Q: What is the target, and where is its site?

A: It is a BON domain-containing protein from the Terrabacteria group, possibly just one domain. The site spans a helix and neighbouring strands and loops.

Q: The target sequence is MNTTRSIRITVRGRLSGHLAATFDGMTLVRGTGVTQLVGEVADQAHLHGLLSRVRDLGLELESVVVADPEPARPDREA

The starting nanobody is QVQLVESGGGLVQAGGSLRLSCAASGYTSNIFTMGWFRQAPGKEREGVAAMLIGVDVALYADSVKGRFTISRDKGKNTVYLQMDSLKPEDTATYYCAADVLEGGRLSGEHWGQGTQVTVSS

Backbone model:
């Protein structure tokens, strides 16, 4: 099992849960004045699809960062 | 406003290696991703590798994992594609591509002119 890394994409504004669901493999986390899309990006095609949706929706990107090296669940990887 | 120039293509025997370069110039501070696509005659263009520039995360197509490595030179806004263990099916025109932020939003994709890679058996 690979060590997984999550990417956090922060966009300005609030996204509805329905719009957030169009970002395959991402979980919506809301903050003050921003929405974060957090999840593992599996490959080049997955990234391209996510960015295409960001572009199509006209979302304002604030940041992209790598999340913690641990899995999104509380368990430790081997 | 962003220009991409590829180099490093050529003819190589199967099992050999090549390194492609893509230099970005112009207004490069807003480049969000850089990566590589390829297209063989009679086939659809396919993604090969991409890098999220701000965090240096590299992602690959399954067909090239373990053989190709994308990297970058932070000082020059240049990305590289190291291609090892080349196969005849890797023969294609390779294009550098970038996604650029304008006003905080992704604009259209920017493309280089392409560089030919030919792998003979």
């Amino acid at each position: 099992m690979n060590t997984t890394r999550s990417i956090r994409i922060t966009v300005r504004g609030r996204l509805s849960g329905h719009l957030a669901a169009t970002f395959d493999g991402m979980t919506l986390v809301r903050g003050t004045g921003v929405t974060q899309l957090v999840g593992e990006v599996a490959d080049q095609a997955h990234l391209h699809g996510l960015l295409s949706r960001v572009r199509d929706l006209g979302l304002e990107l604030e940041s992209v960062v790598v999340a913690d090296p641990e899995p999104a669940r509380p368990d430790r990887e081997a | 406003q962003v220009q991409l120039v590829e180099s490093g293509g050529g003819l190589v025997q199967a099992g050999g290696s090549l390194r492609l370069s893509c230099a970005a110039s112009g207004y490069t501070s807003n480049i969000f991703t850089m990566g590589w696509f390829r297209q063989a005659p009679g086939k659809e263009r396919e993604g090969v590798a991409a890098m999220l520039i701000g965090v240096d995360v590299a992602l690959y197509a399954d067909s090239v994992k373990g053989r190709f490595t994308i990297s970058r030179d932070k000082g020059k806004n240049t990305v590289y594609l190291q291609m090892d263990s080349l196969k005849p099916e890797d023969t294609a025109t390779y294009y550098c591509a970038a996604d650029v932020l304008e006003g905080g939003r992704l604009s259209g994709e920017h493309w280089g002119q392409g560089t030919q890679v030919t792998v003979s058996s």

How firm are the answers?

A: Every structure and outcome is computed, with no measured affinity behind it. Numbering is sequential along each chain. Replacements are always in the binder, and each variant is compared with the incumbent, the best design so far.

Q: Do threonine 33 to methionine, alanine 50 to histidine, leucine 101 to phenylalanine and leucine 106 to tyrosine make the binder stickier?

A: No, it is predicted to be less sticky, with no reliable pose. In CDR3, Leu101 rests on target Leu61, and Leu106 on target Leu51, Val54, Arg55 and Leu61. Four larger side chains may crowd the interface.

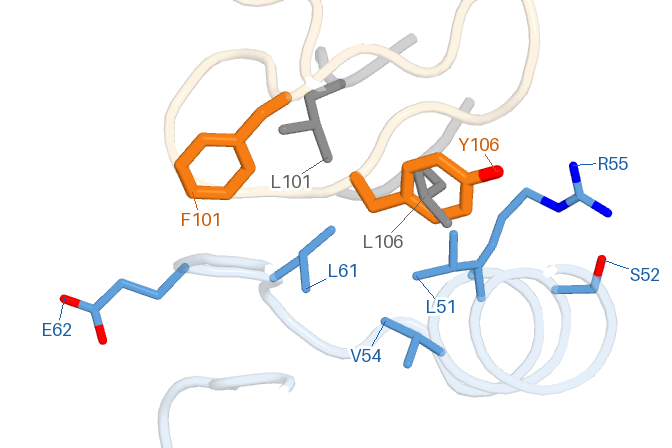
Leucine 106 to tyrosine and leucine 101 to phenylalanine (old gray, new orange), near target Leu51, Arg55 and Leu61 (blue). Throughout, dashed lines are the polar contacts of just the one model drawn; the text counts only contacts that most of the models share.

Q: Imagine leucine 59 to arginine, leucine 101 to isoleucine, glycine 104 to lysine and serine 107 to asparagine. How does affinity compare?

A: Predicted affinity is lower, and placement is uncertain. CDR2's Leu59 lies against target Val41, Asp43 and Leu47, while Gly104 hydrogen-bonds backbone to backbone with target Leu61. No single replacement can be blamed.

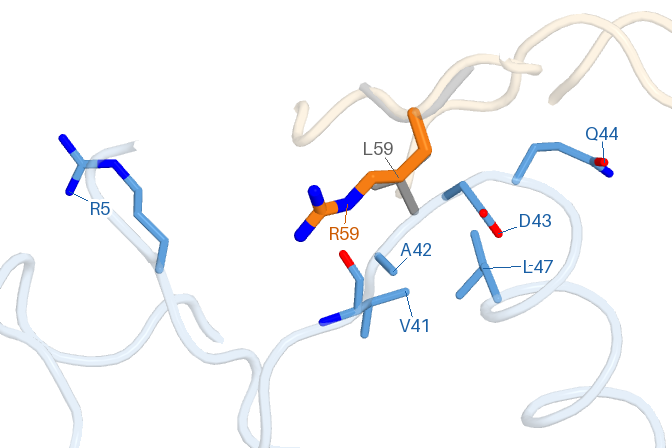
Leucine 59 to arginine, overlaid on the incumbent's pose, near target Val41, Asp43 and Leu47.

Q: Is binding lost with phenylalanine 32 to leucine and aspartate 99 to phenylalanine?

A: No, predicted binding improves, and both carry forward. CDR3's Asp99 gives up a salt bridge with target Arg55, but Phe99 covers target His48, Leu51, Ser52 and Arg55. CDR1's Leu32 keeps target Leu51 and Val64, losing Leu61. Burying helix surface may outweigh the charge pair, though neither replacement is isolated.

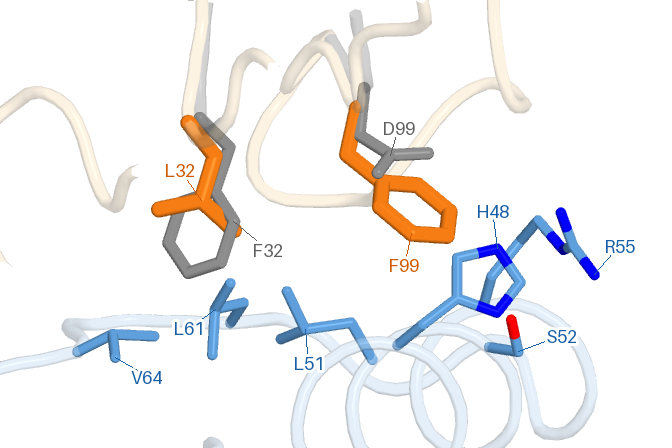
Phenylalanine 32 to leucine and aspartate 99 to phenylalanine, near target His48, Leu51, Arg55 and Val64.

Q: Do valine 55 to isoleucine and leucine 59 to arginine mature affinity?

A: No, predicted affinity erodes sharply. CDR2's Val55 touches target Val66, and Leu59 the patch around target Val41. Without a dependable new pose, the cause is unclear.

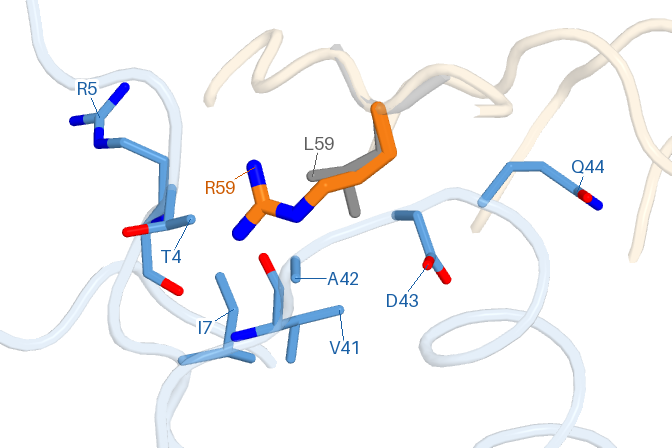
Leucine 59 to arginine, overlaid on the incumbent's pose, near target Val41 and Asp43.

Q: With threonine 33 to leucine and leucine 106 to tryptophan, binding stays about equal. True or false?

A: False; predicted binding is far worse, with no settled pose. Thr33 only grazes target Leu47 and Leu51, but Leu106 nestles between the target's helix and Leu61, where tryptophan may be too bulky.

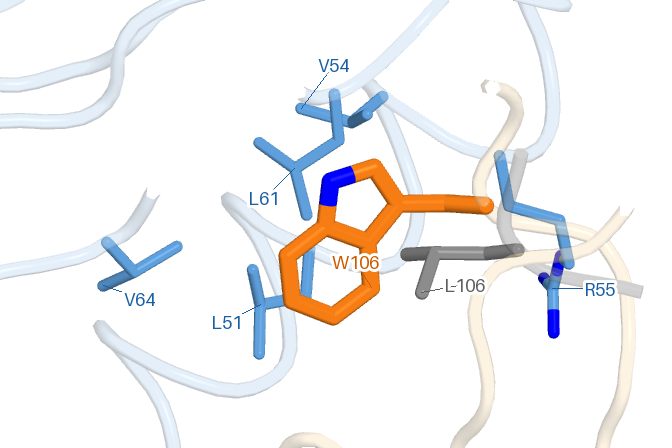
Leucine 106 to tryptophan, overlaid on the incumbent's pose, near target Leu51, Val54 and Arg55.

Q: Do phenylalanine 99 to leucine and leucine 101 to glutamine make it stickier?

A: No, it is modelled as far less sticky and cannot be placed reliably. Removing the ring from the target's helix and putting a polar amide beside target Leu61 may both weaken hydrophobic contact.

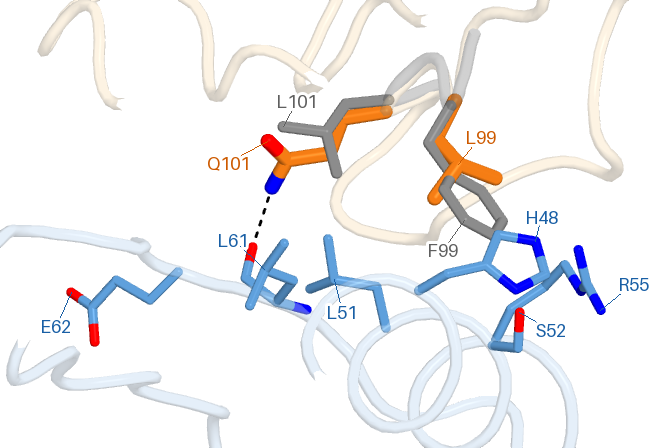
Phenylalanine 99 to leucine and leucine 101 to glutamine, near target His48, Leu51 and Leu61.

Q: How does affinity compare with leucine 32 to tyrosine and leucine 59 to arginine?

A: Expected affinity is much lower, and the pose is doubtful. Leu32 meets target Leu51 and Val64, which may disfavor a hydroxyl, but Leu59's contacts are also at stake.

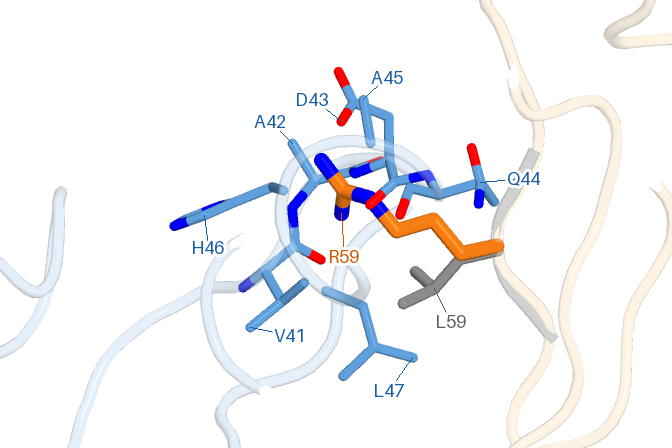
Leucine 59 to arginine, overlaid on the incumbent's pose, near target Asp43 and Leu47.

Q: Is binding lost with valine 55 to isoleucine and glutamate 109 to proline?

A: No, it is predicted to gain, making this the incumbent. Ile55 reaches target Val65 as well as Val66. Pro109 forfeits glutamate's hydrogen bond to target His48, while binder Gly108's backbone gains one to target Arg55. Fuller strand coverage or a reshaped CDR3 could explain it.

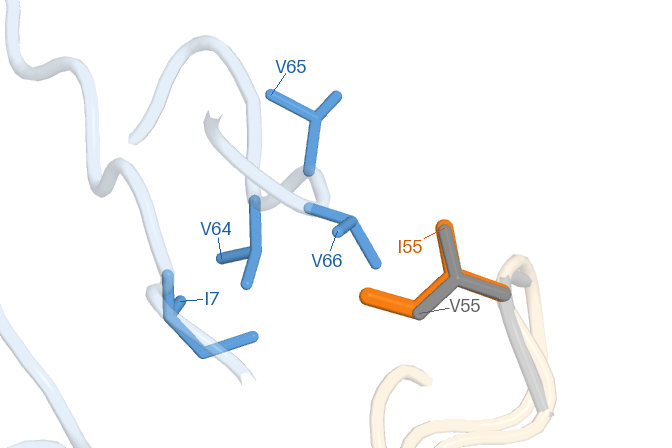
Valine 55 to isoleucine, near target Val64, Val65 and Val66.

Q: Are alanine 58 to valine and glycine 104 to alanine affinity-maturing?

A: No, computed affinity erodes. Position 58 has no lasting contact either way. Ala104 keeps the backbone bond to target Leu61 and adds contact with target Glu60. However, binder Tyr60 loses its backbone bond to target Gln44, suggesting an unfavorable shift.

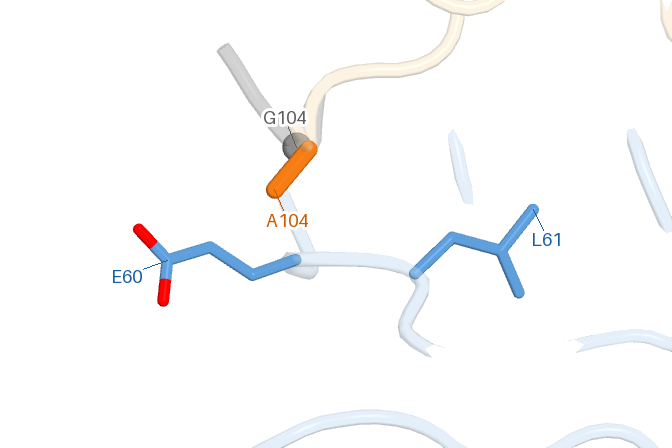
Glycine 104 to alanine, near target Glu60 and Leu61.

Q: Leucine 59 to arginine with glycine 104 to alanine leaves binding about equal. True or false?

A: False; predicted binding is much worse, with no trustworthy pose. Ala104 has already proved compatible with the backbone bond to target Leu61, so the known contacts don't explain this.

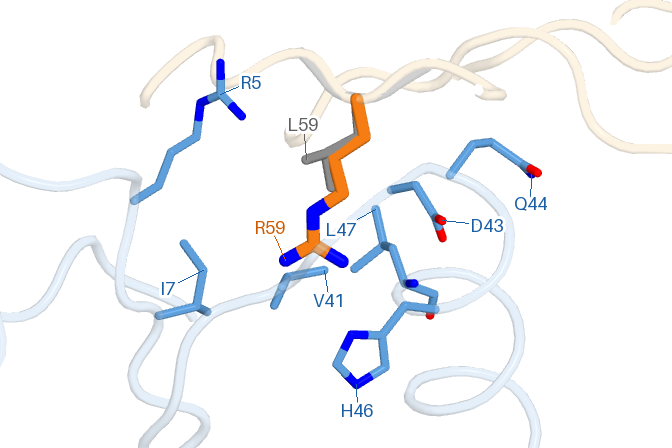
Leucine 59 to arginine, overlaid on the incumbent's pose, near target Val41 and Gln44.

Q: Do threonine 33 to serine, leucine 59 to arginine, valine 100 to threonine and glycine 104 to arginine make it stickier?

A: Yes, it is predicted to be stickier, and all four carry forward. Arg59 gives up target Leu47 but hydrogen-bonds to target Val41's backbone and stays against acidic Asp43. Arg104 keeps the backbone bond and lies along target Arg12, Glu60 and Leu61, where Glu60 may offset Arg12's like charge. Ser33 only brushes the target, and Thr100 makes no lasting contact. Every earlier Arg59 variant fares worse, so its value seems to depend on its companions.

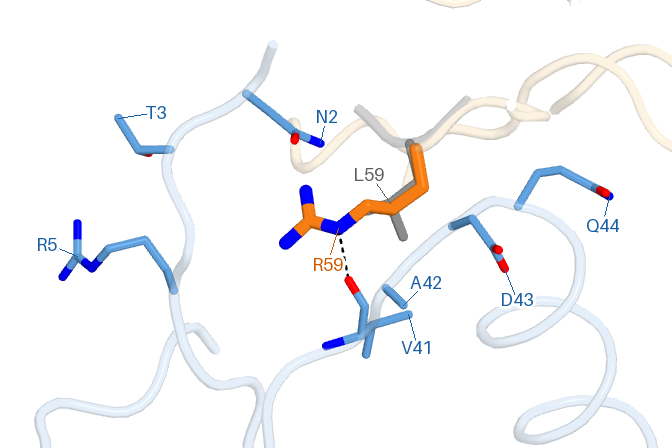
Leucine 59 to arginine, near target Val41, Ala42 and Asp43.

Q: Imagine isoleucine 55 to valine and leucine 106 to asparagine. Where does affinity land?

A: It is predicted to be far lower, without a clear pose. Ile55 now spans target Val64 through Val66. Valine may cover less, while asparagine probably suits target Leu51 and Val54 poorly.

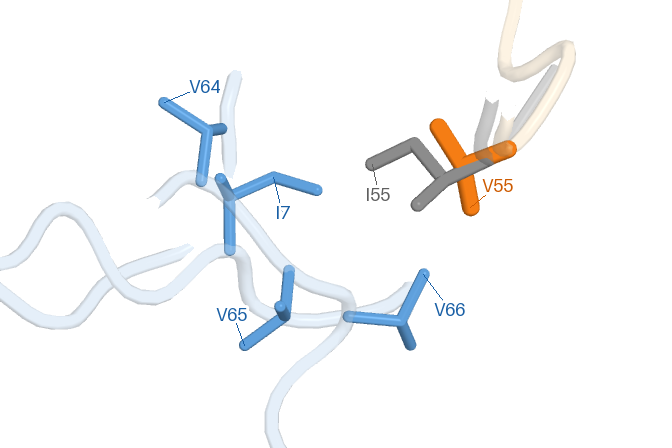
Isoleucine 55 to valine, overlaid on the incumbent's pose, near target Val64, Val65 and Val66.

Q: Is binding lost with arginine 59 to leucine, phenylalanine 99 to leucine, arginine 104 to threonine and glycine 108 to phenylalanine?

A: Yes, predicted binding declines steeply, and placement is unresolved. This removes both arginine side chains and the ring on target His48 and Leu51, and may strain Gly108's bond to target Arg55.

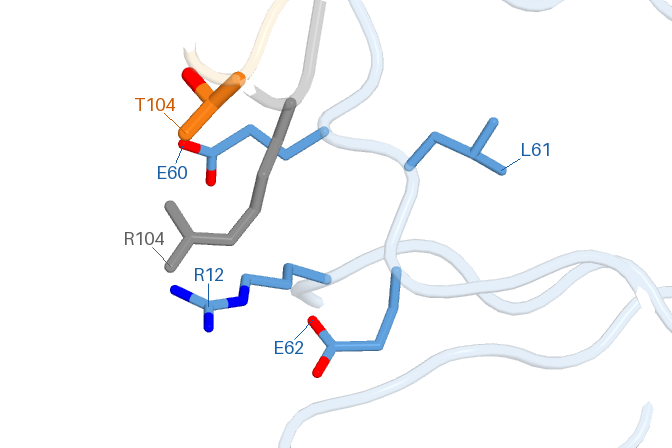
Arginine 104 to threonine, overlaid on the incumbent's pose, near target Arg12, Glu60 and Leu61.

Q: Would phenylalanine 99 to tyrosine and leucine 106 to phenylalanine mature affinity?

A: No, modelled affinity drops heavily, with no credible pose. Both original residues touch target Leu51, so the extra hydroxyl and ring may compete for limited room.

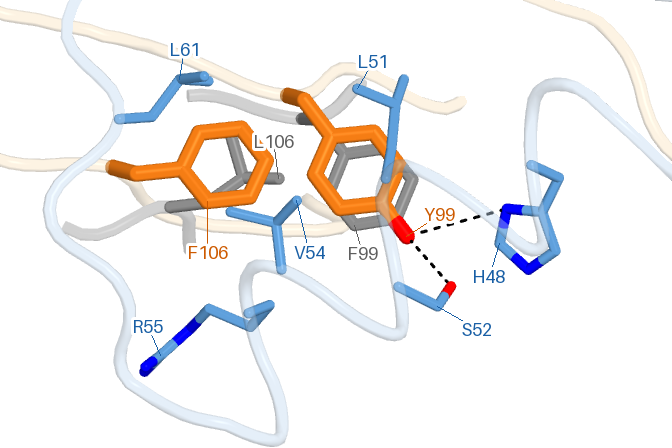
Leucine 106 to phenylalanine and phenylalanine 99 to tyrosine, near target His48, Leu51 and Val54.

Q: Leucine 52 to tryptophan, valine 57 to phenylalanine, arginine 59 to serine and glycine 108 to serine leave binding about equal. True or false?

A: False; expected binding is far weaker, and the pose is uncertain. Leu52 touches target Leu47 and Val64, and Val57 touches target Ile7. Rings may overfill these spots, and serine is probably too short to reach target Val41's backbone.

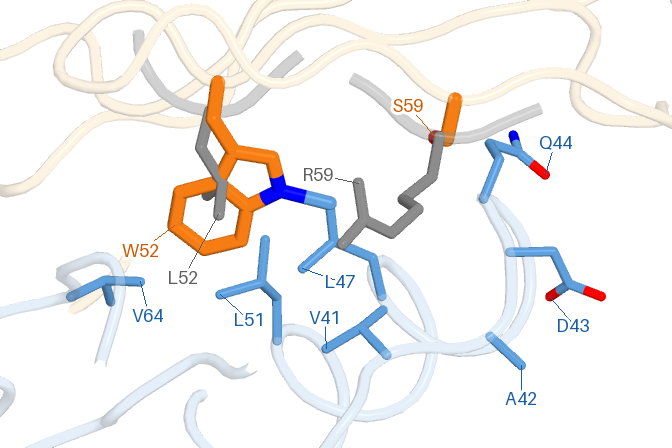
Arginine 59 to serine and leucine 52 to tryptophan, near target Val41, Leu47 and Val64.

Q: Is it stickier with leucine 101 to asparagine and proline 109 to asparagine?

A: No, it is predicted to be much less sticky, with no firm placement. Leu101's hydrophobic contact with target Leu61 is probably lost. Pro109 hardly meets the target but may stiffen CDR3.

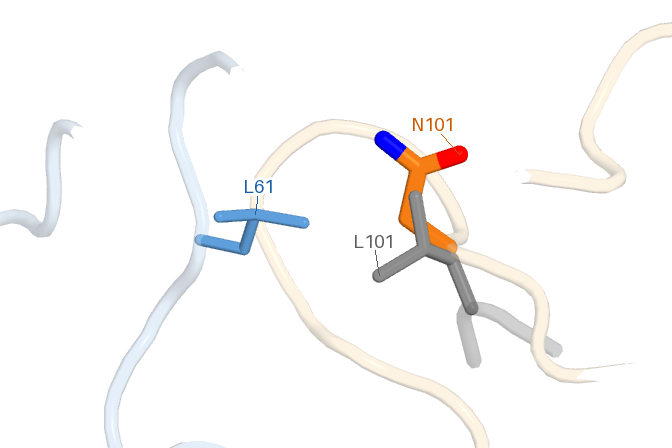
Leucine 101 to asparagine, near target Leu61.

Q: How does affinity compare given isoleucine 55 to phenylalanine and proline 109 to glutamate?

A: Computed affinity is far lower, and no pose is dependable. A ring may fit the target's valine stretch poorly. Glutamate's earlier bond to target His48 is no guarantee of a rescue.

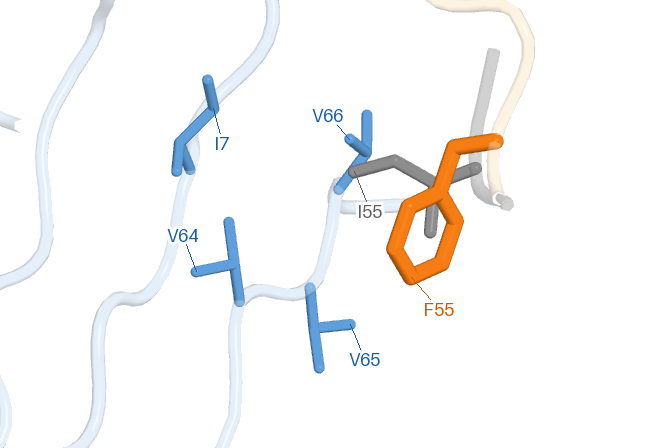
Isoleucine 55 to phenylalanine, near target Val64, Val65 and Val66.

Q: Is binding lost with serine 33 to lysine and arginine 104 to leucine?

A: Yes, predicted binding falls greatly, leaving the pose in doubt. Lysine puts charge near target Leu51, which Ser33 merely skims, and leucine removes charge beside target Glu60. Either could hurt.

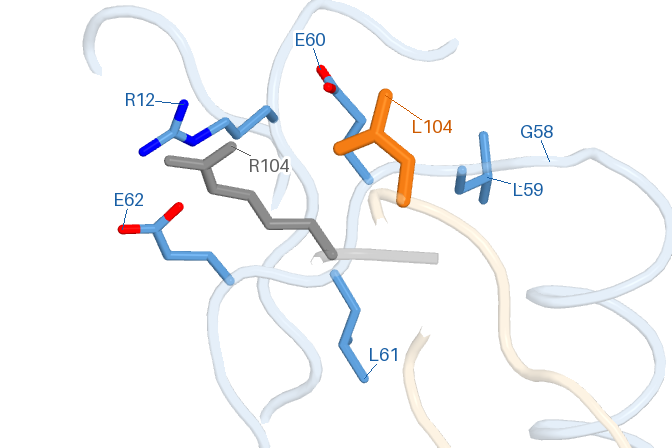
Arginine 104 to leucine, overlaid on the incumbent's pose, near target Arg12 and Glu60.

Q: Do phenylalanine 99 to leucine and leucine 106 to glutamate mature affinity?

A: No, predicted affinity erodes severely, without a reliable pose. Glutamate could pair with target Arg55, but burying it against target Leu51 and Val54 is probably costly, and Phe99's ring goes too.

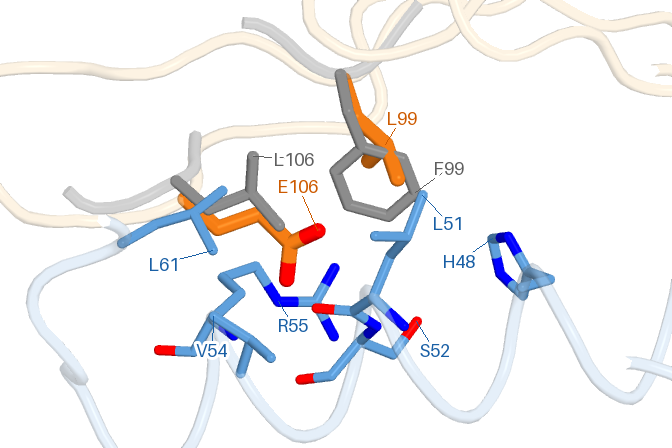
Leucine 106 to glutamate and phenylalanine 99 to leucine, overlaid on the incumbent's pose, near target Leu51, Val54 and Arg55.

Q: Which design is best overall?

A: The variant that introduces Arg104 has a confidently modelled interface and is predicted to bind far better than the start. Its sequence is QVQLVESGGGLVQAGGSLRLSCAASGYTSNILSMGWFRQAPGKEREGVAAMLIGIDVARYADSVKGRFTISRDKGKNTVYLQMDSLKPEDTATYYCAAFTLEGRRLSGPHWGQGTQVTVSS

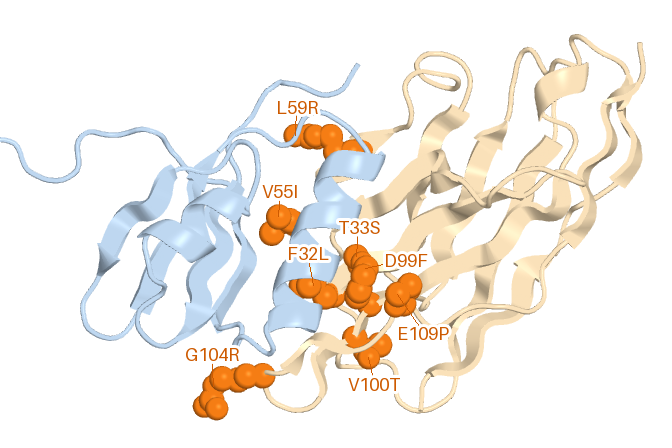
The final complex, target pale blue and binder pale orange, with side chains differing from the start as orange spheres.

Q: What does this target want?

A: The predictions favor closely fitted hydrophobic side chains: binder Phe99 and Leu106 on the helix around target Leu51, Leu101 on target Leu61, and Leu52, Ile55 and Val57 toward the target's strands. Backbone hydrogen bonds from binder Tyr60, Arg104 and Gly108 complete the fit. Arg59 and Arg104 suit the acidic edges at target Asp43 and Glu60, but are favored only together, alongside Ser33 and Thr100.

The predictions disfavor aromatic or polar residues at binder positions 101 and 106, leucine or tyrosine at 99, and extra bulk at 33. Since replacements always come in groups, each positional preference is an inference.